Scientist: The site on cytidine deaminase mixes hydrophobic side chains with acidic and basic ones, along a helix and the strands beside it. How does a small protein cover such a surface without stranding charges away from water? Consider a 65-residue minibinder and a ranked series of its variants.

The target sequence is: MAQNIISKEVQAELFEKALSARDGSYSPYSKFRVGAALLTEDGIFYQGANIENASYGAAICAERTAYVKAVSEGHKKFKALAVSTDQDDFVSPCGICRQFISEFGPASLPVYLLNTKAEYQALTLGELLPHSFALEQGQKYLIEKLQDNKDRM

The starting binder is: SILNFLRRTIDYAIRRGFVEEAIRLLRQLEREFEESARREGEGSPRSLDIARRFLFIFIVLAEDQ

Structure prediction before any mutation:
Amino acid sequence: MAQNIISKEVQAELFEKALSARDGSYSPYSKFRVGAALLTEDGIFYQGANIENASYGAAICAERTAYVKAVSEGHKKFKALAVSTDQDDFVSPCGICRQFISEFGPASLPVYLLNTKAEYQALTLGELLPHSFALEQGQKYLIEKLQDNKDRM
Amino acid sequence: SILNFLRRTIDYAIRRGFVEEAIRLLRQLEREFEESARREGEGSPRSLDIARRFLFIFIVLAEDQ
């Protein structure tokens, strides 16, 4: 249901908003623009662009920028996400962005990755986040390591 | 001109029966291009970016037609 739940006209608008969102990028360090468009279940679009910082940990990706705007305005359920960059190759959301997005789901959420050649890949959030189990396993591993270190002290 | 190409593409979309919402989106991009071209020329980076967005959006709208 996820990939075909939105009309092609809505998909086209989502893509346009993701492409135009690149103009909002603050990327003086990498010169690498990313734009995102997020569609809420209520049919509202939110655009985001990457905001770099000299301190890496202070930067925020385009996807999170769109989600922060939507969530802070009370939206918790979403129908589609599109991400565009200035690259010819498709660029997946980074690990932090994938984890942030996974909080809201659904696993069936269509995620469109756009390139500069008028091409796109359609994936589901679930396809991007098989590592959700990996995060859970990583947490378990860390807990075990902390307990193992405690036992040796 | 690039503007004439965009206008002919919209005429084509109308003849092929694209729904009004689709035509509205293409016209929005045409207007953005026209404004940019007036300020900076059709060959400017901004104008060319809008034209590329128009093409991408047209391809998406045409996929199931």

Colleague: Every structure and binding effect here is computed, not measured. At the start, the binder's third helix lays F56, I57, V60 and L61 over a patch that includes target A12, F15 and L19, while D49 and R53 form salt bridges with target R22 and E16, respectively. Its second helix brings L25 and L29 against target E16. Each candidate is compared with the template, meaning the best design so far.

Scientist: F56L/V60L: keep or toss, going by predicted binding?

Colleague: Toss; predicted binding is far worse. Binder F56 lies between target F15 and L19 on the helix and L114, A118, E119 and Y120 on the strands, while V60 meets target Q11, A12 and F15. The candidate has no reliable modelled position. Losing the broad ring or enlarging the valine could spoil the fit, but this pair cannot separate the two.

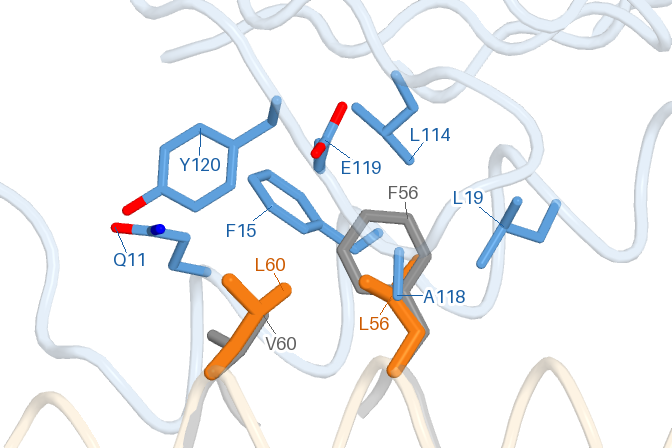
F56L/V60L is overlaid on the template's pose near target Q11, F15, L19 and Y120, with old side chains gray, new ones orange and target residues blue. Throughout, dashed lines are the polar contacts of just the one model drawn; the text goes by what most predictions agree on, which may be fewer bonds.

Scientist: Is the V60N candidate predicted to bind more strongly?

Colleague: No, it is predicted to bind far more weakly. Valine rests against target Q11, A12 and F15, and with asparagine no dependable complex emerges. The two are similar in size, so the likely problem is burying a polar amide against a largely nonpolar surface.

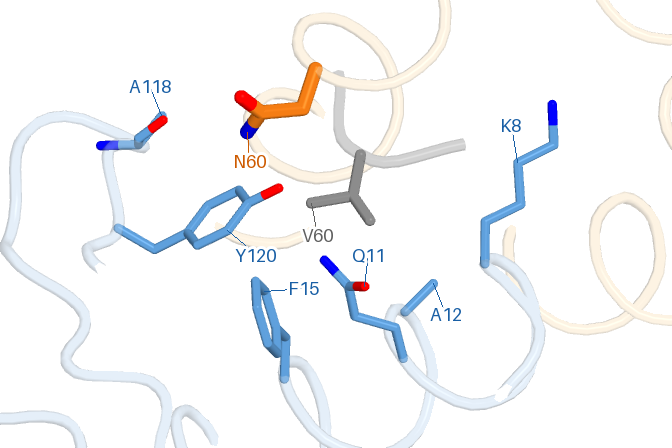
V60N is overlaid on the template's pose near target Q11, A12 and F15.

Scientist: Up, down, or flat: expected binding after L25Y?

Colleague: Far down. The leucine on the binder's second helix fits against target A12, E13 and E16, whereas the tyrosine candidate cannot be placed with confidence. Its longer, rigid ring may not fit between the helices.

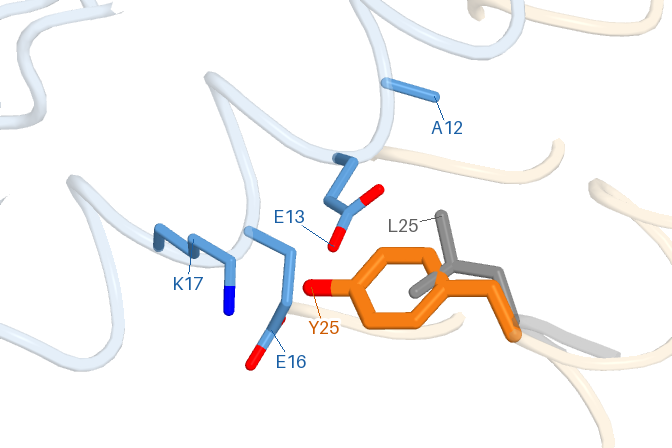
L25Y is overlaid on the template's pose near target A12, E13 and E16.

Scientist: L29Y: do the predictions say keep or toss?

Colleague: Toss; modelled binding worsens greatly. Binder L29 leans on target E16, whose side chain offers nonpolar carbons below its charged tip. The tyrosine version has no trustworthy pose, so crowding by the ring is only a possible explanation.

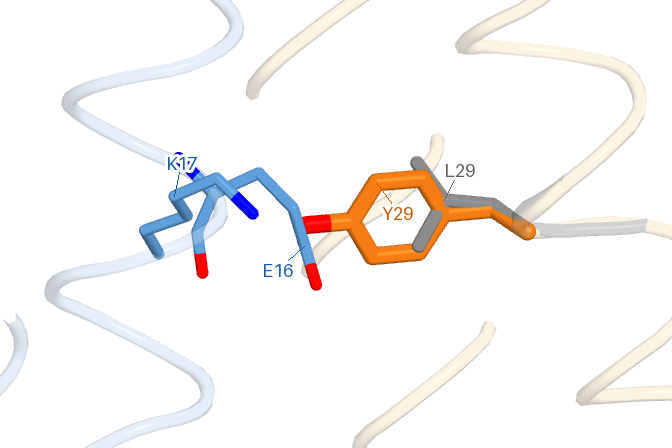
L29Y is overlaid on the template's pose near target E16 and K17.

Scientist: Is A22K/L61N expected to bind more strongly?

Colleague: No, much more weakly. Binder A22 only grazes target E9, but L61 lies against target E9 and A12 and makes a backbone hydrogen bond to target K8. The candidate's placement is uncertain. Losing leucine's nonpolar surface, accommodating a long lysine, or both could be responsible.

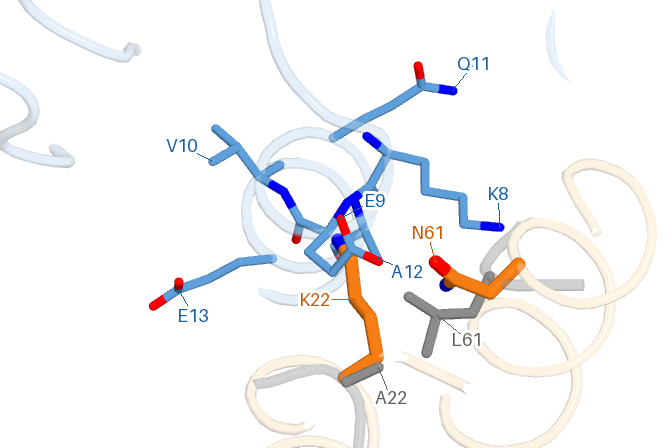
A22K/L61N is overlaid on the template's pose near target K8, E9 and A12.

Scientist: Is predicted binding up, down, or flat after I59K?

Colleague: Up, by a large margin, and this becomes the template. The isoleucine on the binder's third helix hardly reaches target A118, while lysine donates a hydrogen bond to that residue's backbone. Its long, amine-tipped chain plausibly anchors the binder to the strand. A close approach between the negative charges of binder E21 and target E13 also disappears.

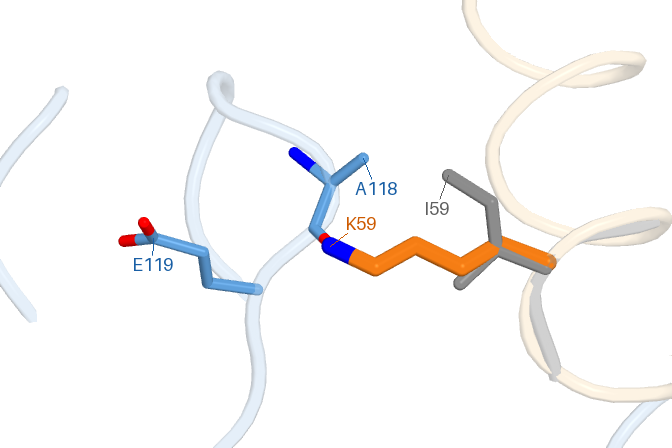
I59K is shown with target A118 and E119.

Scientist: K59H: keep or toss, by modelled binding?

Colleague: Toss; predicted binding worsens, so K59 stays. Histidine makes no lasting target contact, and binder E21 again approaches target E13. Like isoleucine, histidine lacks the hydrogen bond to target A118, probably because it has less reach than lysine.

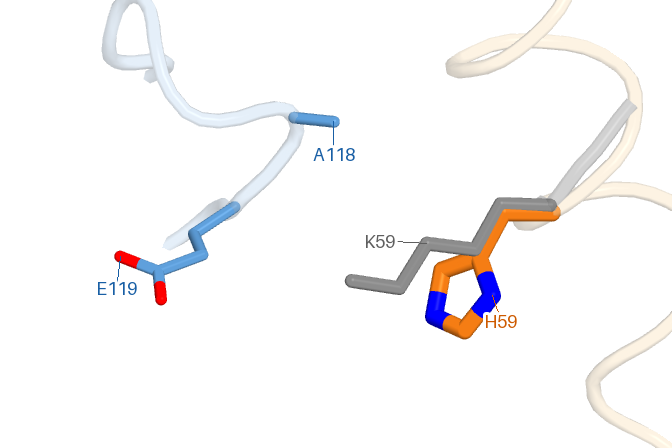
K59H is shown with target A118 and E119.

Scientist: Is Q28R/L29I predicted to bind more strongly?

Colleague: Yes, it appears to, and both replacements enter the template. Binder Q28 just brushes target E16, whereas arginine forms salt bridges with target E13 and E16, despite the positive target K17 nearby. Binder I29 keeps leucine's contact with target E16, and binder D49 gains a salt bridge with target R33. The added charge pairing is a plausible cause, though neither replacement is tested alone.

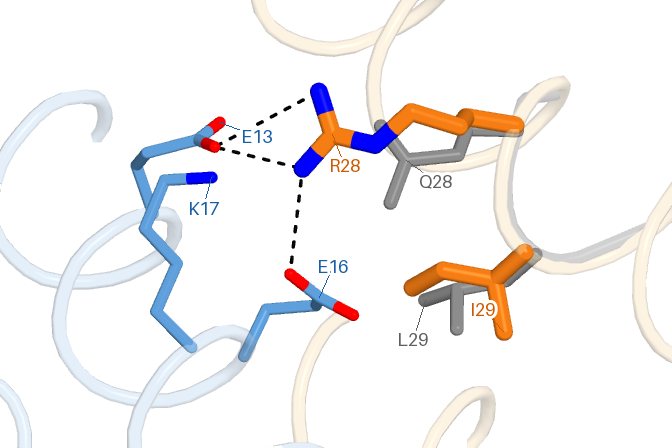
Q28R/L29I is shown with target E13, E16 and K17.

Scientist: Up, down, or flat: computed binding after I29F?

Colleague: Sharply down. Phenylalanine still touches target E16, but binder R53 stops packing against that residue and binder D49 loses its bridge to target R33. Other shifts, including a new bridge from binder E63 to target K8, evidently do not compensate. Together with L29Y, this suggests that an aromatic ring here unsettles the surrounding fit.

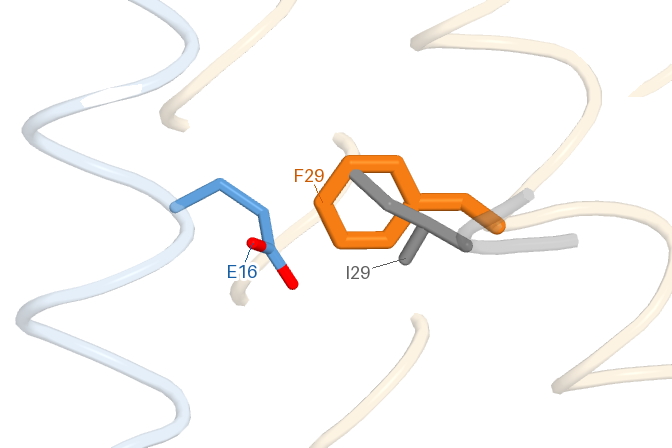
I29F is shown with target E16.

Scientist: V19N/R53N: keep or toss, on the predictions?

Colleague: Either; expected binding is about the same, and the template stays unchanged. In a binder loop, N19 keeps valine's contact with target E9 and adds a hydrogen bond. Binder N53 gives up arginine's bridge to target E16 and its packing on target E16 and S20, but still touches target L19 and hydrogen bonds to target R22. Contacts around target K8 also rearrange. Gains and losses may cancel.

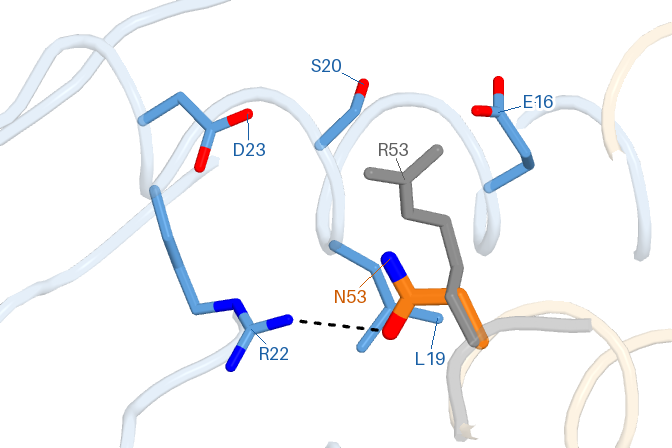
R53N is shown with target E16, L19, S20 and R22.

Scientist: Is L25D/Q65D expected to bind more tightly?

Colleague: No, far less tightly. Binder D25 exchanges leucine's packing for a negative charge near target E13, and binder R28 loses its bridge to that glutamate. At the binder's tip, D65 keeps glutamine's contact with target K8 and adds a salt bridge. Position 25 looks the likelier source of harm, though the pair does not prove it.

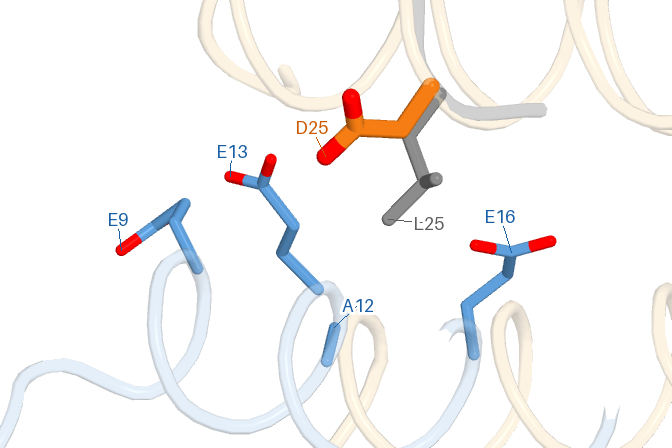
L25D is shown with target E9, A12, E13 and E16.

Scientist: After V19S/D49E, is modelled binding up, down, or flat?

Colleague: Up, and both replacements are carried forward. Binder S19 trades valine's packing against target E9 for a hydrogen bond, a natural role for a hydroxyl beside a carboxylate. Binder E49 bridges target R22 and R33 just as aspartate does, still near the negative target D23. Binder E63 also gains packing against target Y120. Glutamate's extra reach might improve the geometry, but the credit cannot be divided.

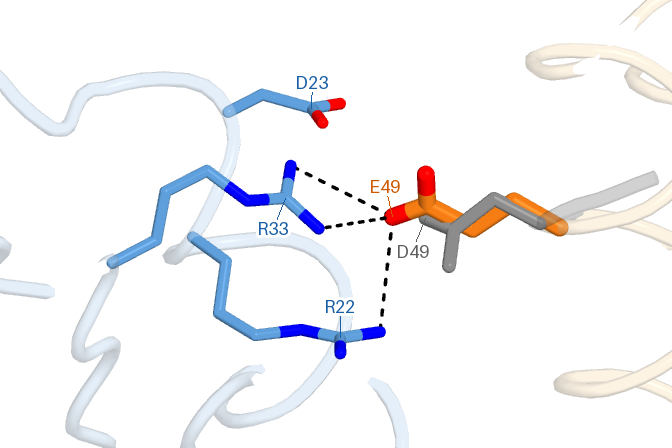
D49E is shown with target R22, D23 and R33.

Scientist: F56M: keep or toss, for predicted binding?

Colleague: Toss; it is expected to weaken. Methionine retains the contacts with target F15, L19, A118, E119 and Y120, though here it misses target L114. A flexible chain probably fills this broad hydrophobic space less well than a flat ring.

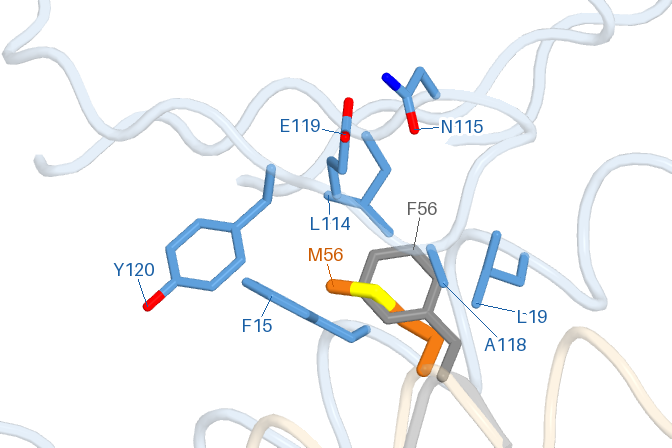
F56M is shown with target F15, L19, L114 and Y120.

Scientist: Is the L25Y/I57K candidate predicted to bind more strongly?

Colleague: No, it appears to bind far more weakly. In the template, L25 covers target A12, E13 and E16, and I57 covers target A12, F15 and E16. The candidate settles into no convincing arrangement. Burying lysine's charge could be costly, but L25Y alone is already very damaging in the starting design, so the effect of I57K is unknown.

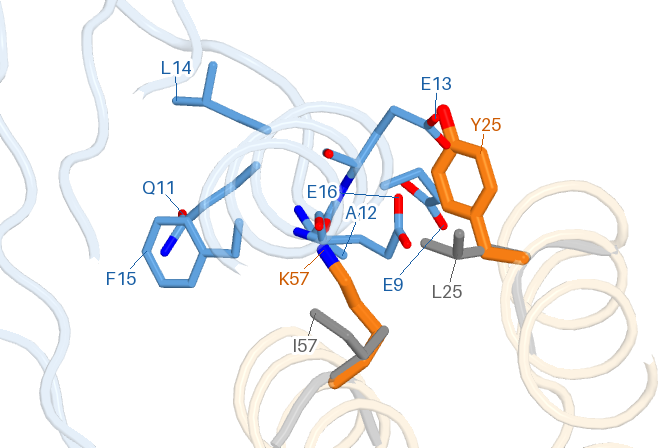
L25Y/I57K is overlaid on the template's pose near target A12, E13, F15 and E16.

Scientist: Up, down, or flat: predicted binding after L61A?

Colleague: Down a long way. Binder L61 spans target K8, E9 and A12, while alanine only skims K8. Binder S19 gains some packing on target E9, apparently too little to compensate. Alanine suits helices well, so lost side-chain contact is the likelier explanation.

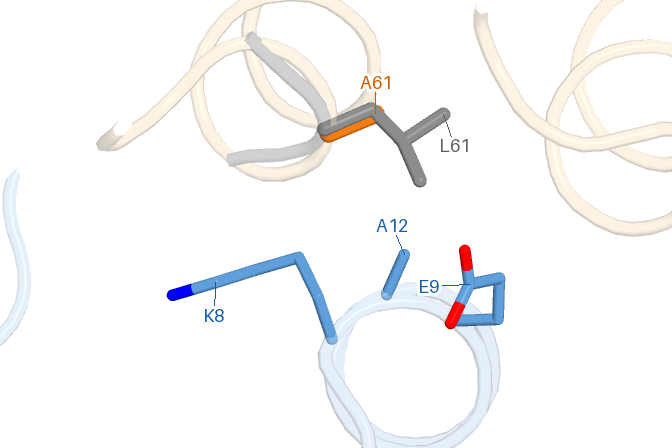
L61A is shown with target K8, E9 and A12.

Scientist: R28W/D64Y: keep or toss, by computed binding?

Colleague: Toss; predicted binding declines. Binder W28 loses arginine's bridges to target E13 and E16 and finds no stable contact instead. Binder position 64 scarcely meets target K8 as either aspartate or tyrosine. The lost charge pairing is the probable cause, although the replacements come together.

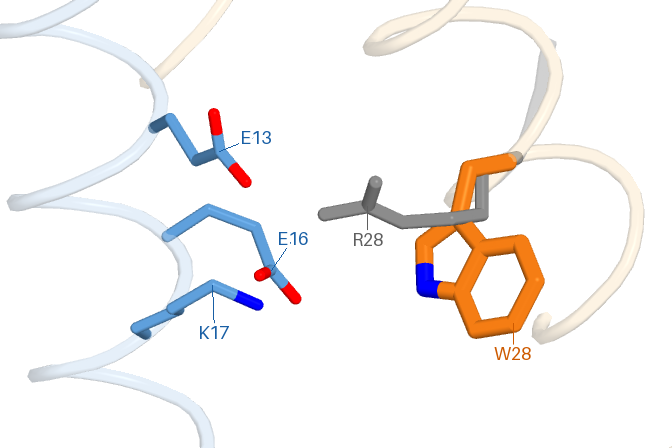
R28W is shown with target E13, E16 and K17.

Scientist: Is R16K/F56M expected to bind more strongly?

Colleague: No, more weakly. Position 16, on the binder's first helix, has no persistent target contact with either residue. This time M56 keeps all of phenylalanine's partners, including target L114, so the contacts do not explain the decline. It does agree with F56M alone, hinting that the quality of the fit matters more than which residues are touched.

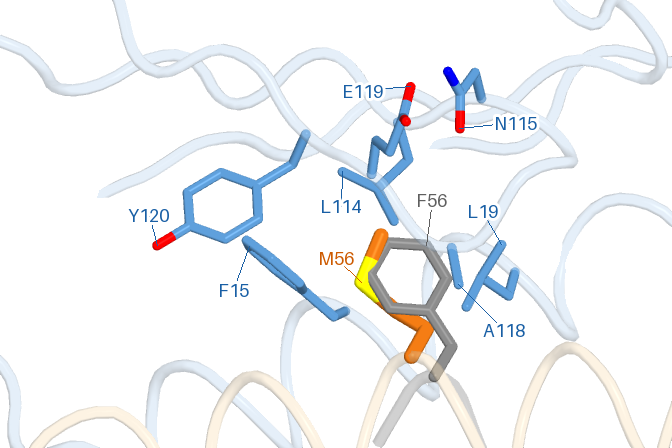
F56M is shown with target F15, L19, L114, A118 and Y120.

Scientist: Which design ranks highest overall?

Colleague: The one carrying V19S/Q28R/L29I/D49E/I59K. It is predicted to bind far better than the start, with a confidently modelled interface.

Its sequence is: SILNFLRRTIDYAIRRGFSEEAIRLLRRIEREFEESARREGEGSPRSLEIARRFLFIFKVLAEDQ

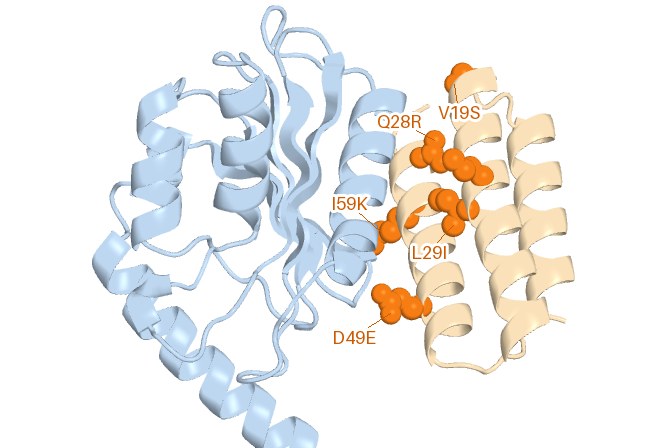
The whole final complex is shown with the target pale blue, the binder pale orange and side chains that differ from the start as orange spheres.

Scientist: So what does this target want from a binder?

Colleague: The predictions favor a closely fitted hydrophobic center: an aromatic ring at binder position 56 between the target's helix and strands, and aliphatic side chains at 25, 29, 57, 60 and 61 along the target helix. The case for 57 rests mainly on its contacts.

Around that center, they favor polar side chains that reach a partner. Binder K59, bonding to the backbone of target A118, has the clearest support. Binder R28 facing target E13 and E16, S19 facing target E9, and E49 facing target R22 and R33 each come from paired replacements. Binder R53 appears replaceable, at least by asparagine alongside V19N.

The predictions argue against aromatic rings at binder positions 25 and 29, a polar amide at 60, a shortened side chain at 61, giving up the ring at 56 and, less certainly, a negative charge at 25 beside the target's glutamates.